# Editing a nanobody against a Sphingomonas polymer-forming cytoskeletal protein

The target is a polymer-forming cytoskeletal protein from Sphingomonas, possibly a single domain of it.

Target sequence: MGVSEQYRATLVMDHDGELGGRVMGDVVVRRGCRVRISAMVAGDLRVEQGAEAEVSGLIAGRIWQDGGRVLVAGPA

Starting nanobody, numbered sequentially along the chain: QVQLVESGGGLVQAGDSLRLSCAASGRTSSSYIMGWFRQALGKEREFVAVIRWSSGSTYYTDSVKGRFTISRDNAKNTVYLQMNSLKPEDTAVYYCARGRSLSVGYLVAENYMDYWGQGTQVTVSS

Predicted starting complex, target first:
């Protein structure tokens, strides 16, 4: 079932907002941004200083808090 | 309808600096990214650096952070790559590329670029 990755795409989030769908690579949340992530992320999530990511989706890789905050959304 | 023309490549020694330029022509949308990819002999083309045109925010691959600087000149519709402390592993053909941005960000992947330059060779000898 799996799809072999032939390349790595990084999505750089540099505005507040919400990310849905699928990212076949890493996600970087840049300094100062507040984002909500409902996407499936095949790679890593990096959250820079002063940034905040609320994660309700799946992060298949590692989560790197390079000075940022990561909040995992629980059941309501 | 966008043409990208790179210049500034050449042969240099390890530790030297080079500055690449990429001039864009043709009509443009208001929201795009421009950047640089490189392809070493026998390897796949890889992302190097990108700048979001509207904000000037930048992003770099890990191996060039602190050594390379991407910048832009809005009046000339030109992006630059200042490459300092060059190493032999930086040897490659460098390609200018332009892609779309999304509402929350942008993708730094080859297959999300809409326009490509012809490439300029950078060779770093030890």

All structures here are modeled, so read every binding outcome as a prediction rather than a measurement.

## 1. R52Y

With R52Y, the binder's predicted hold on the target loosens relative to the starting design, our first reference. R52 in CDR2 forms a salt bridge with target D14, and the variant has no reliable pose. Tyrosine carries no charge, so losing that pairing is a likely cause.

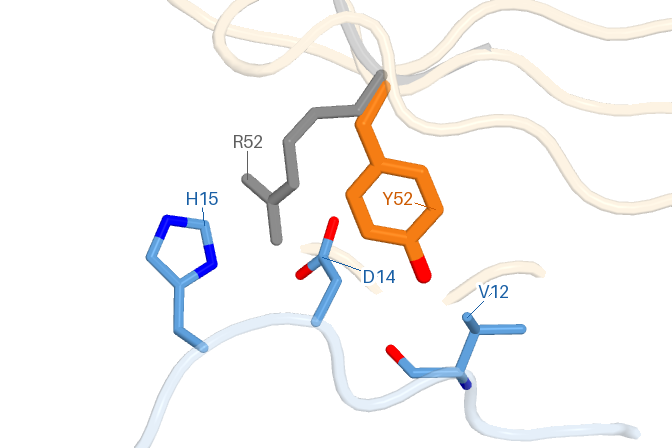
R52Y overlaid on the reference pose near target V12, D14 and H15, with the old side chain gray, the new one orange and target residues blue. The close-ups each come from a single predicted structure, whose polar contacts are dashed; the text counts only contacts that most of the models share.

## 2. N111M/Y112I

Predicted affinity for N111M/Y112I declines from the reference. In CDR3, N111 only grazes target Y7, and Y112 grazes target A9. The variant cannot be placed with confidence, and such faint starting contacts don't explain the decline.

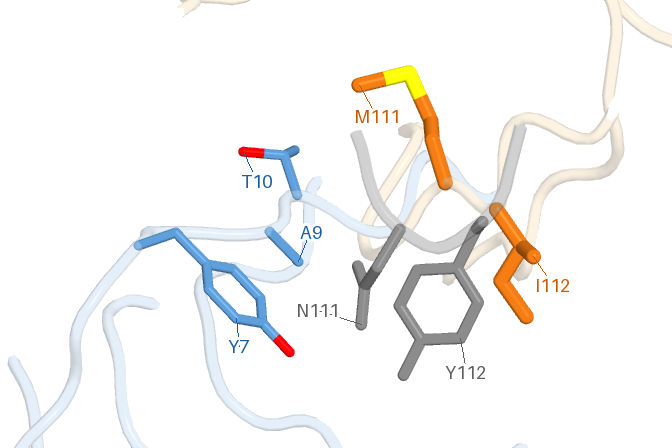
N111M/Y112I overlaid on the reference pose near target Y7, A9 and T10.

## 3. Y59A/Y112E

One would expect Y59A/Y112E to bind more weakly than the reference. Y59 in CDR2 rests against target V12 and V28, while Y112 brushes target A9. The new pose is uncertain. Taking a ring away from two valines plausibly costs hydrophobic contact, though the added charge could also matter.

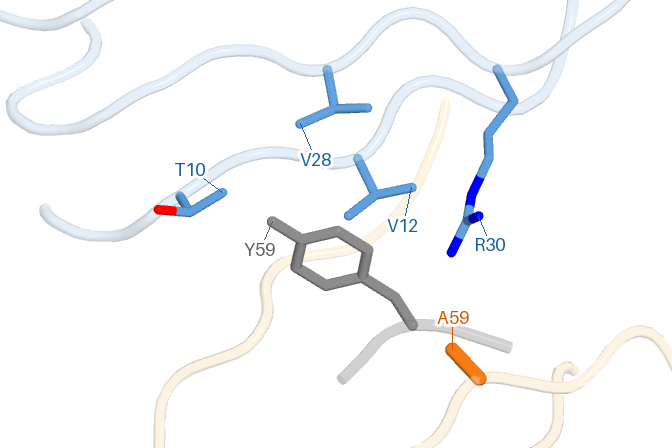
Y59A with target T10, V12, V28 and R30.

## 4. V104R/V108S

With V104R/V108S, the modeled grip loosens. These CDR3 valines make backbone hydrogen bonds, V104 with target D14 and H15, and V108 with target T10. V104 also lies against target M13 and G17, and V108 against T10. No dependable pose emerges; polar side chains may suit these spots poorly, but the two effects cannot be separated.

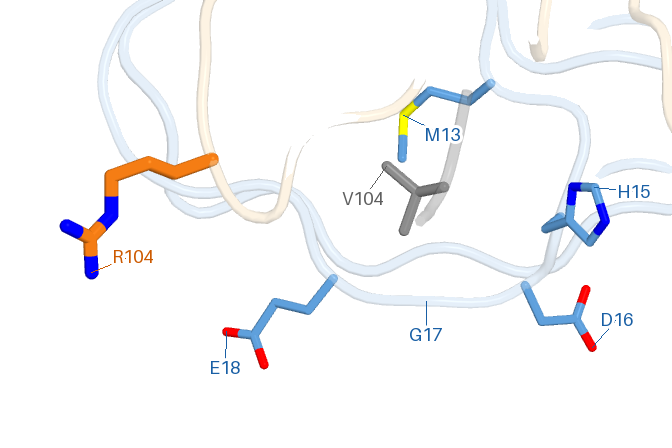
V104R overlaid on the reference pose near target M13, H15 and G17.

## 5. Y59K/Y106L

Computed affinity for Y59K/Y106L falls below the reference. Binder Y59 and Y106, in CDR3, both contact target V12, and Y106 also pairs with its backbone. The variant's placement is unresolved. Aromatic cover over V12 may matter, though neither edit is isolated.

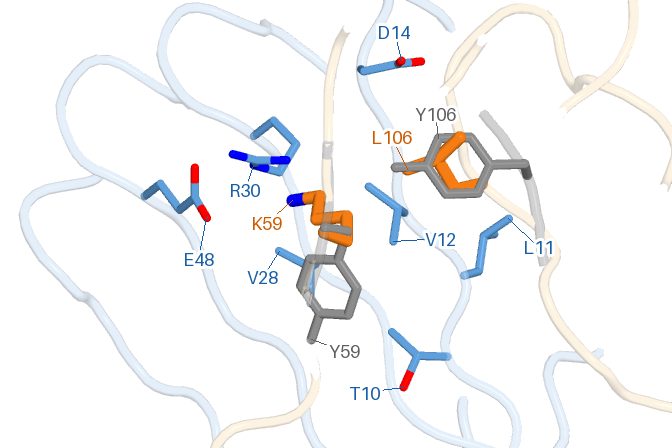
Y59K/Y106L overlaid on the reference pose near target V12, D14, V28 and R30.

## 6. V108T

Expect V108T to bind more weakly than the reference. Binder V108 meets target T10 through both packing and backbone bonding, whereas the variant lacks a trustworthy pose. Threonine is close to valine in shape, so its hydroxyl is the likely problem.

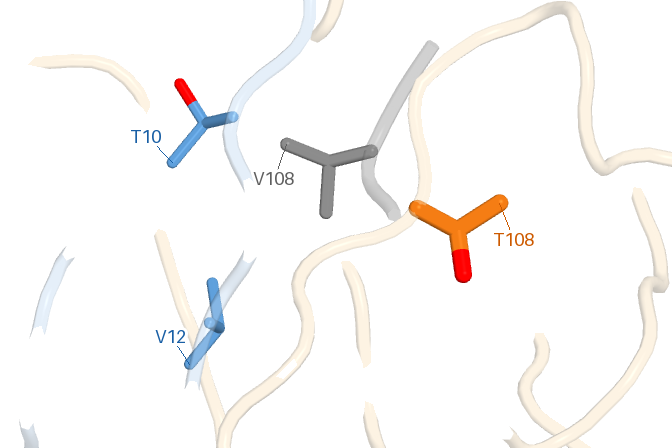
V108T overlaid on the reference pose near target T10 and V12.

## 7. T58D

With T58D, the predicted hold tightens greatly, and this becomes the reference. CDR2 position 58 hydrogen-bonds through its backbone to target R30 both before and after, while binder V108 loses its packing against target T10. These contacts don't explain the gain. Attraction between aspartate and the nearby arginine is plausible, although no salt bridge appears.

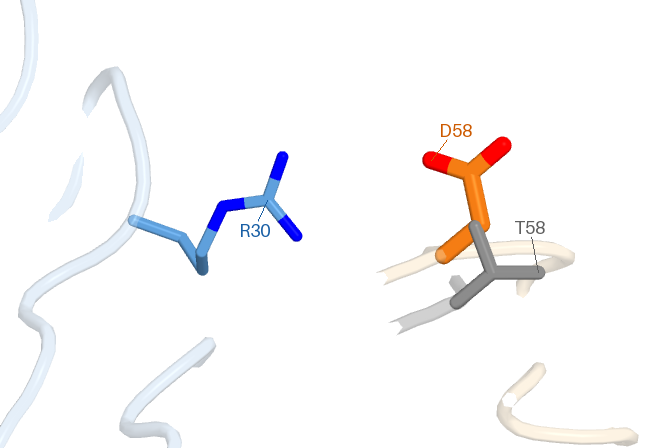
T58D with target R30.

## 8. S55G/N111D

Predicted affinity for S55G/N111D improves on the reference, so both edits carry forward alongside T58D. In CDR2, S55 skims target D14, while G55 makes no consistent contact. Binder position 111 lies against target Y7 either way, but neighboring Y112 gains a hydrogen bond to the Y7 backbone. That bond may account for the improvement, though neither edit can be credited alone.

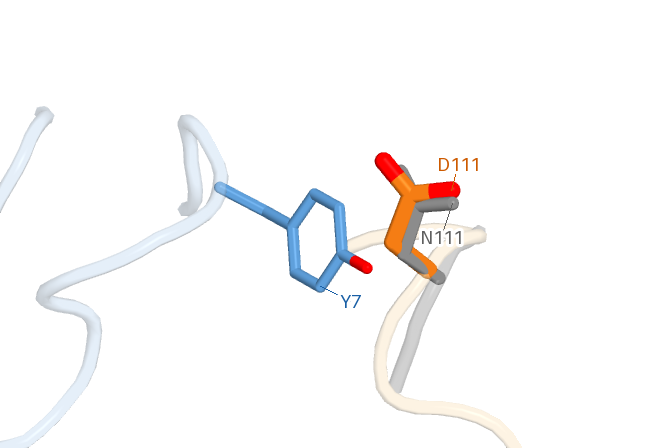
N111D with target Y7.

## 9. A109G

One would expect A109G to bind about as tightly as the reference, which stays in place. A109 in CDR3 sits against target A9, whereas glycine only grazes target R8 and A9. Binder L107 also loses contact with target S4. The alanine methyl therefore looks dispensable.

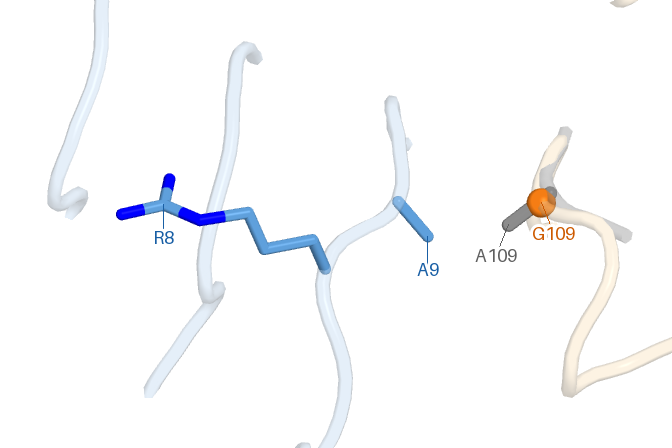
A109G with target R8 and A9.

## 10. S57R/D58N

With S57R/D58N, the modeled hold loosens sharply. S57 in CDR2 touches and hydrogen-bonds to target D14. Arginine instead reaches target R31, bonding to its backbone but bringing two positive charges together. N58 keeps the backbone bond to target R30 without the negative charge.

CDR3 contacts also shift, with L102 and L107 replacing D111 against target Y7. Both edits make the binder more positive beside two target arginines, which probably compounds the lost D14 bond.

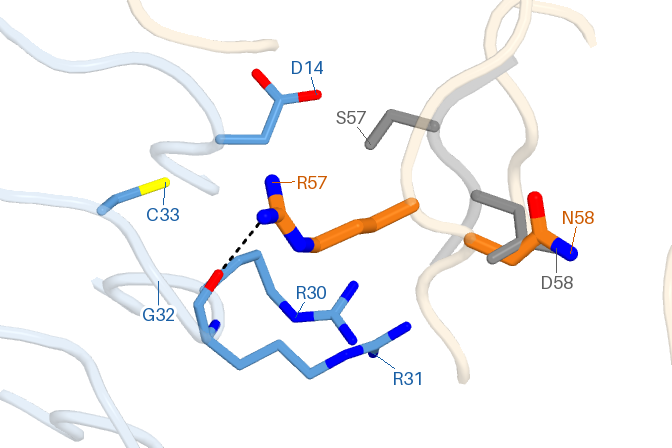
S57R/D58N with target D14, R30 and R31.

## 11. V108K

Computed affinity for V108K drops far below the reference. Binder V108 pairs with the backbone of target T10, and the variant has no credible pose. Valine favors an extended backbone, but so does threonine, which also fared worse. Being nonpolar may therefore matter here as well.

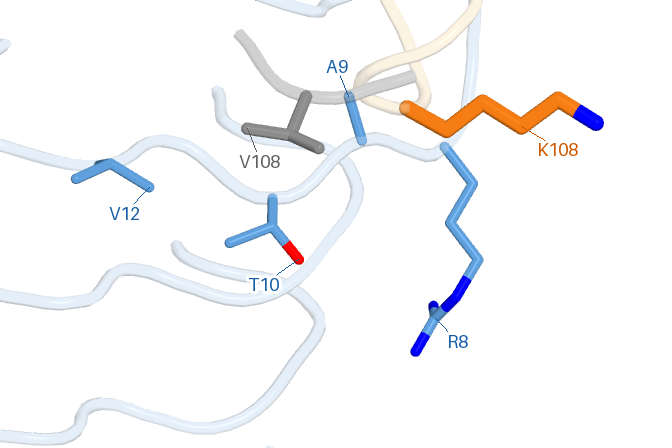
V108K overlaid on the reference pose near target R8, A9, T10 and V12.

## 12. S57F

Expect S57F to bind much more weakly than the reference. Phenylalanine touches target D14, R30 and R31, but cannot make serine's hydrogen bond to D14. Together with the arginine variant, this suggests that a small hydrogen-bond donor is worth more here than broader contact.

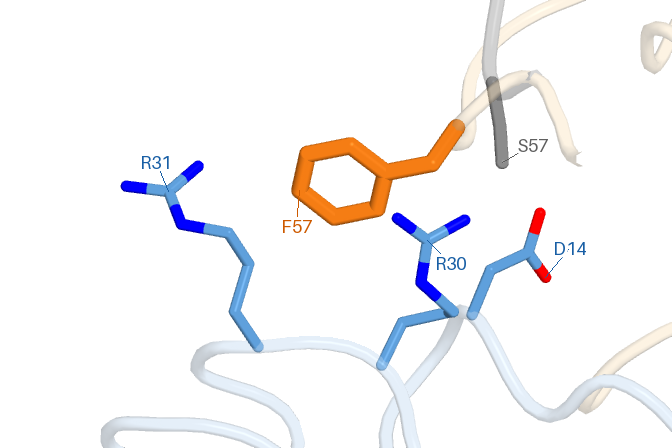
S57F with target D14, R30 and R31.

## 13. V104Y/Y106I

With V104Y/Y106I, the predicted grip loosens substantially. Binder Y104 trades target G17 for L11 and keeps M13, retaining the backbone bond to D14 but not H15. I106 preserves backbone pairing with target V12 but loses tyrosine's packing against V12 and D14.

Farther along CDR3, Y112 loses its bond to target Y7 and its contacts with S4 and A9. Either edit could be responsible on this evidence.

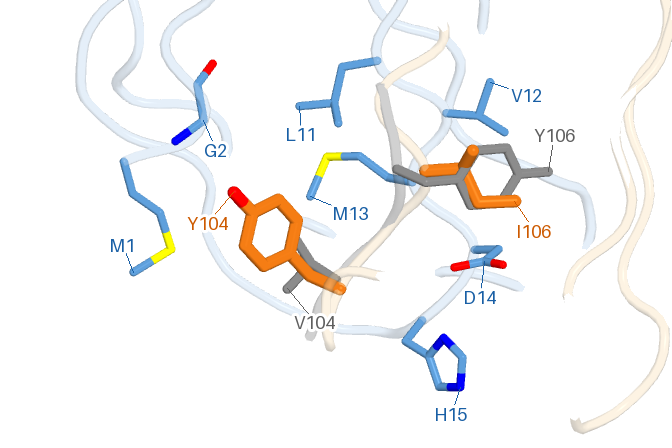
V104Y/Y106I with target L11, V12, M13, D14 and H15.

## 14. Y112F

Predicted affinity for Y112F declines steeply from the reference. Binder Y112 contacts target S4, Y7 and A9 and hydrogen-bonds to the Y7 backbone. Phenylalanine keeps only the Y7 packing, and binder L107 loses target S4. Since only a hydroxyl is removed, that group probably anchors the ring against this target loop.

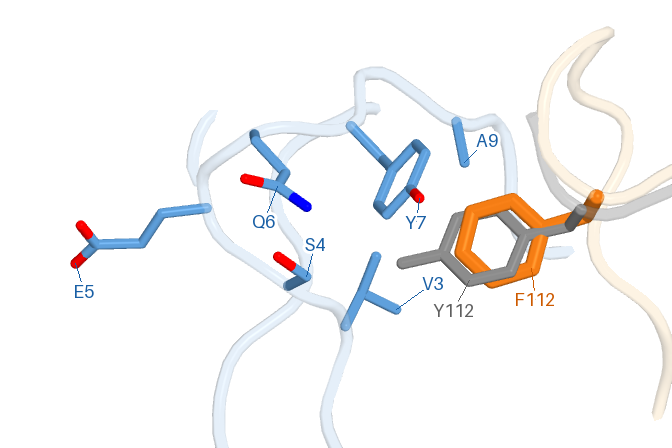
Y112F with target S4, Y7 and A9.

## 15. Y106N

One would expect Y106N to bind far more weakly than the reference. Binder Y106 covers target V12 and D14 and pairs with the V12 backbone, while the variant's pose is uncertain. Asparagine could in principle make the same backbone bond, so the missing ring is the likelier explanation.

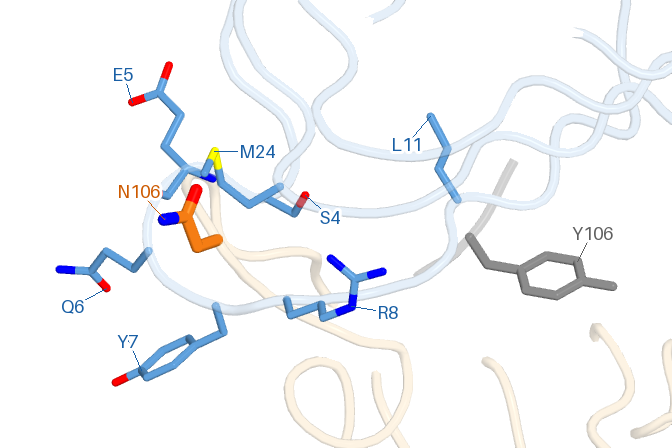
Y106N overlaid on the reference pose, with target S4, Y7, L11 and M24.

## 16. Y106F/L107A

With Y106F/L107A, the computed hold weakens greatly. F106 keeps tyrosine's contacts with target V12 and D14. L107 in CDR3 spans target V3, S4, A9 and L11, whereas alanine merely brushes A9, T10 and L11. Binder D111 also loses target Y7, and Y112 leaves target S4 and moves its hydrogen bond from Y7 to R8. The contacts point toward the lost leucine bulk, but no variant isolates it.

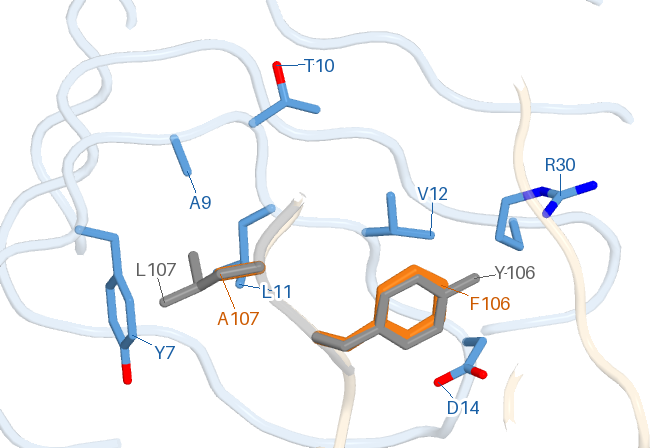
Y106F/L107A with target A9, T10, L11, V12 and D14.

## 17. V104Y/A109G

Predicted affinity for V104Y/A109G improves on the reference, and both edits are kept. Where V104 contacts target M13 and G17, Y104 lies across L11, M13 and L19, preserving the backbone bonds to D14 and H15. G109 again just skims target R8 and A9.

Because A109G alone changes little, the gain probably comes from tyrosine covering this hydrophobic patch, although the edits could cooperate. That also makes Y106I the likelier culprit in design 13.

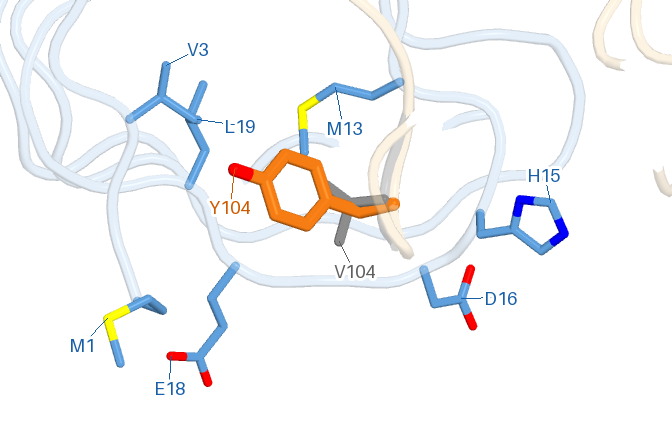
V104Y with target M13, H15 and L19.

## What the predictions favor

The best design overall is T58D/S55G/N111D/V104Y/A109G, which has a confidently modeled interface and is predicted to bind far better than the start.

Final sequence: QVQLVESGGGLVQAGDSLRLSCAASGRTSSSYIMGWFRQALGKEREFVAVIRWSGGSDYYTDSVKGRFTISRDNAKNTVYLQMNSLKPEDTAVYYCARGRSLSYGYLVGEDYMDYWGQGTQVTVSS

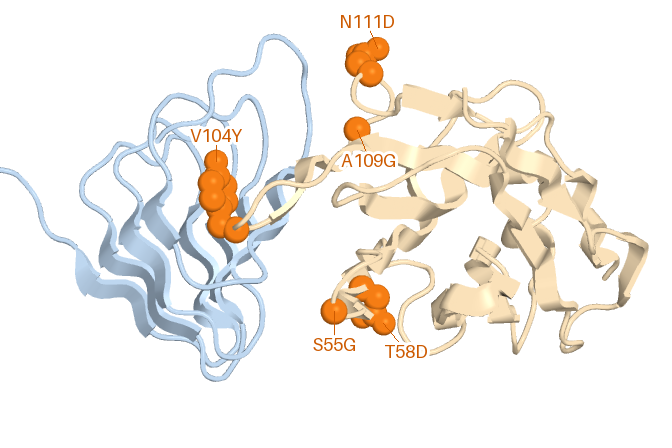
The whole final complex, with the target pale blue, the binder pale orange and side chains that differ from the start as orange spheres.

The predictions favor a CDR3 that pairs its backbone with target T10, V12, D14 and H15 through positions 108, 106 and 104. They prefer tyrosine at 104 over the target's L11, M13 and L19 patch, an aromatic ring at 106, probably a bulky hydrophobe at 107, and nonpolar valine at 108. Binder Y112 should keep its hydroxyl for the target Y7 backbone, while 109 accepts alanine or glycine.

In CDR2, they favor positive R52 and small, polar S57 beside target D14, aspartate at 58 near target R30, and probably Y59 over target V12 and V28. Binder G55 and D111 are supported only as a pair.

For predicted affinity, avoid bulk at 57, added positive charge near target R30 and R31, polar replacements at 108, and stripping the rings from 59, 106 or 112.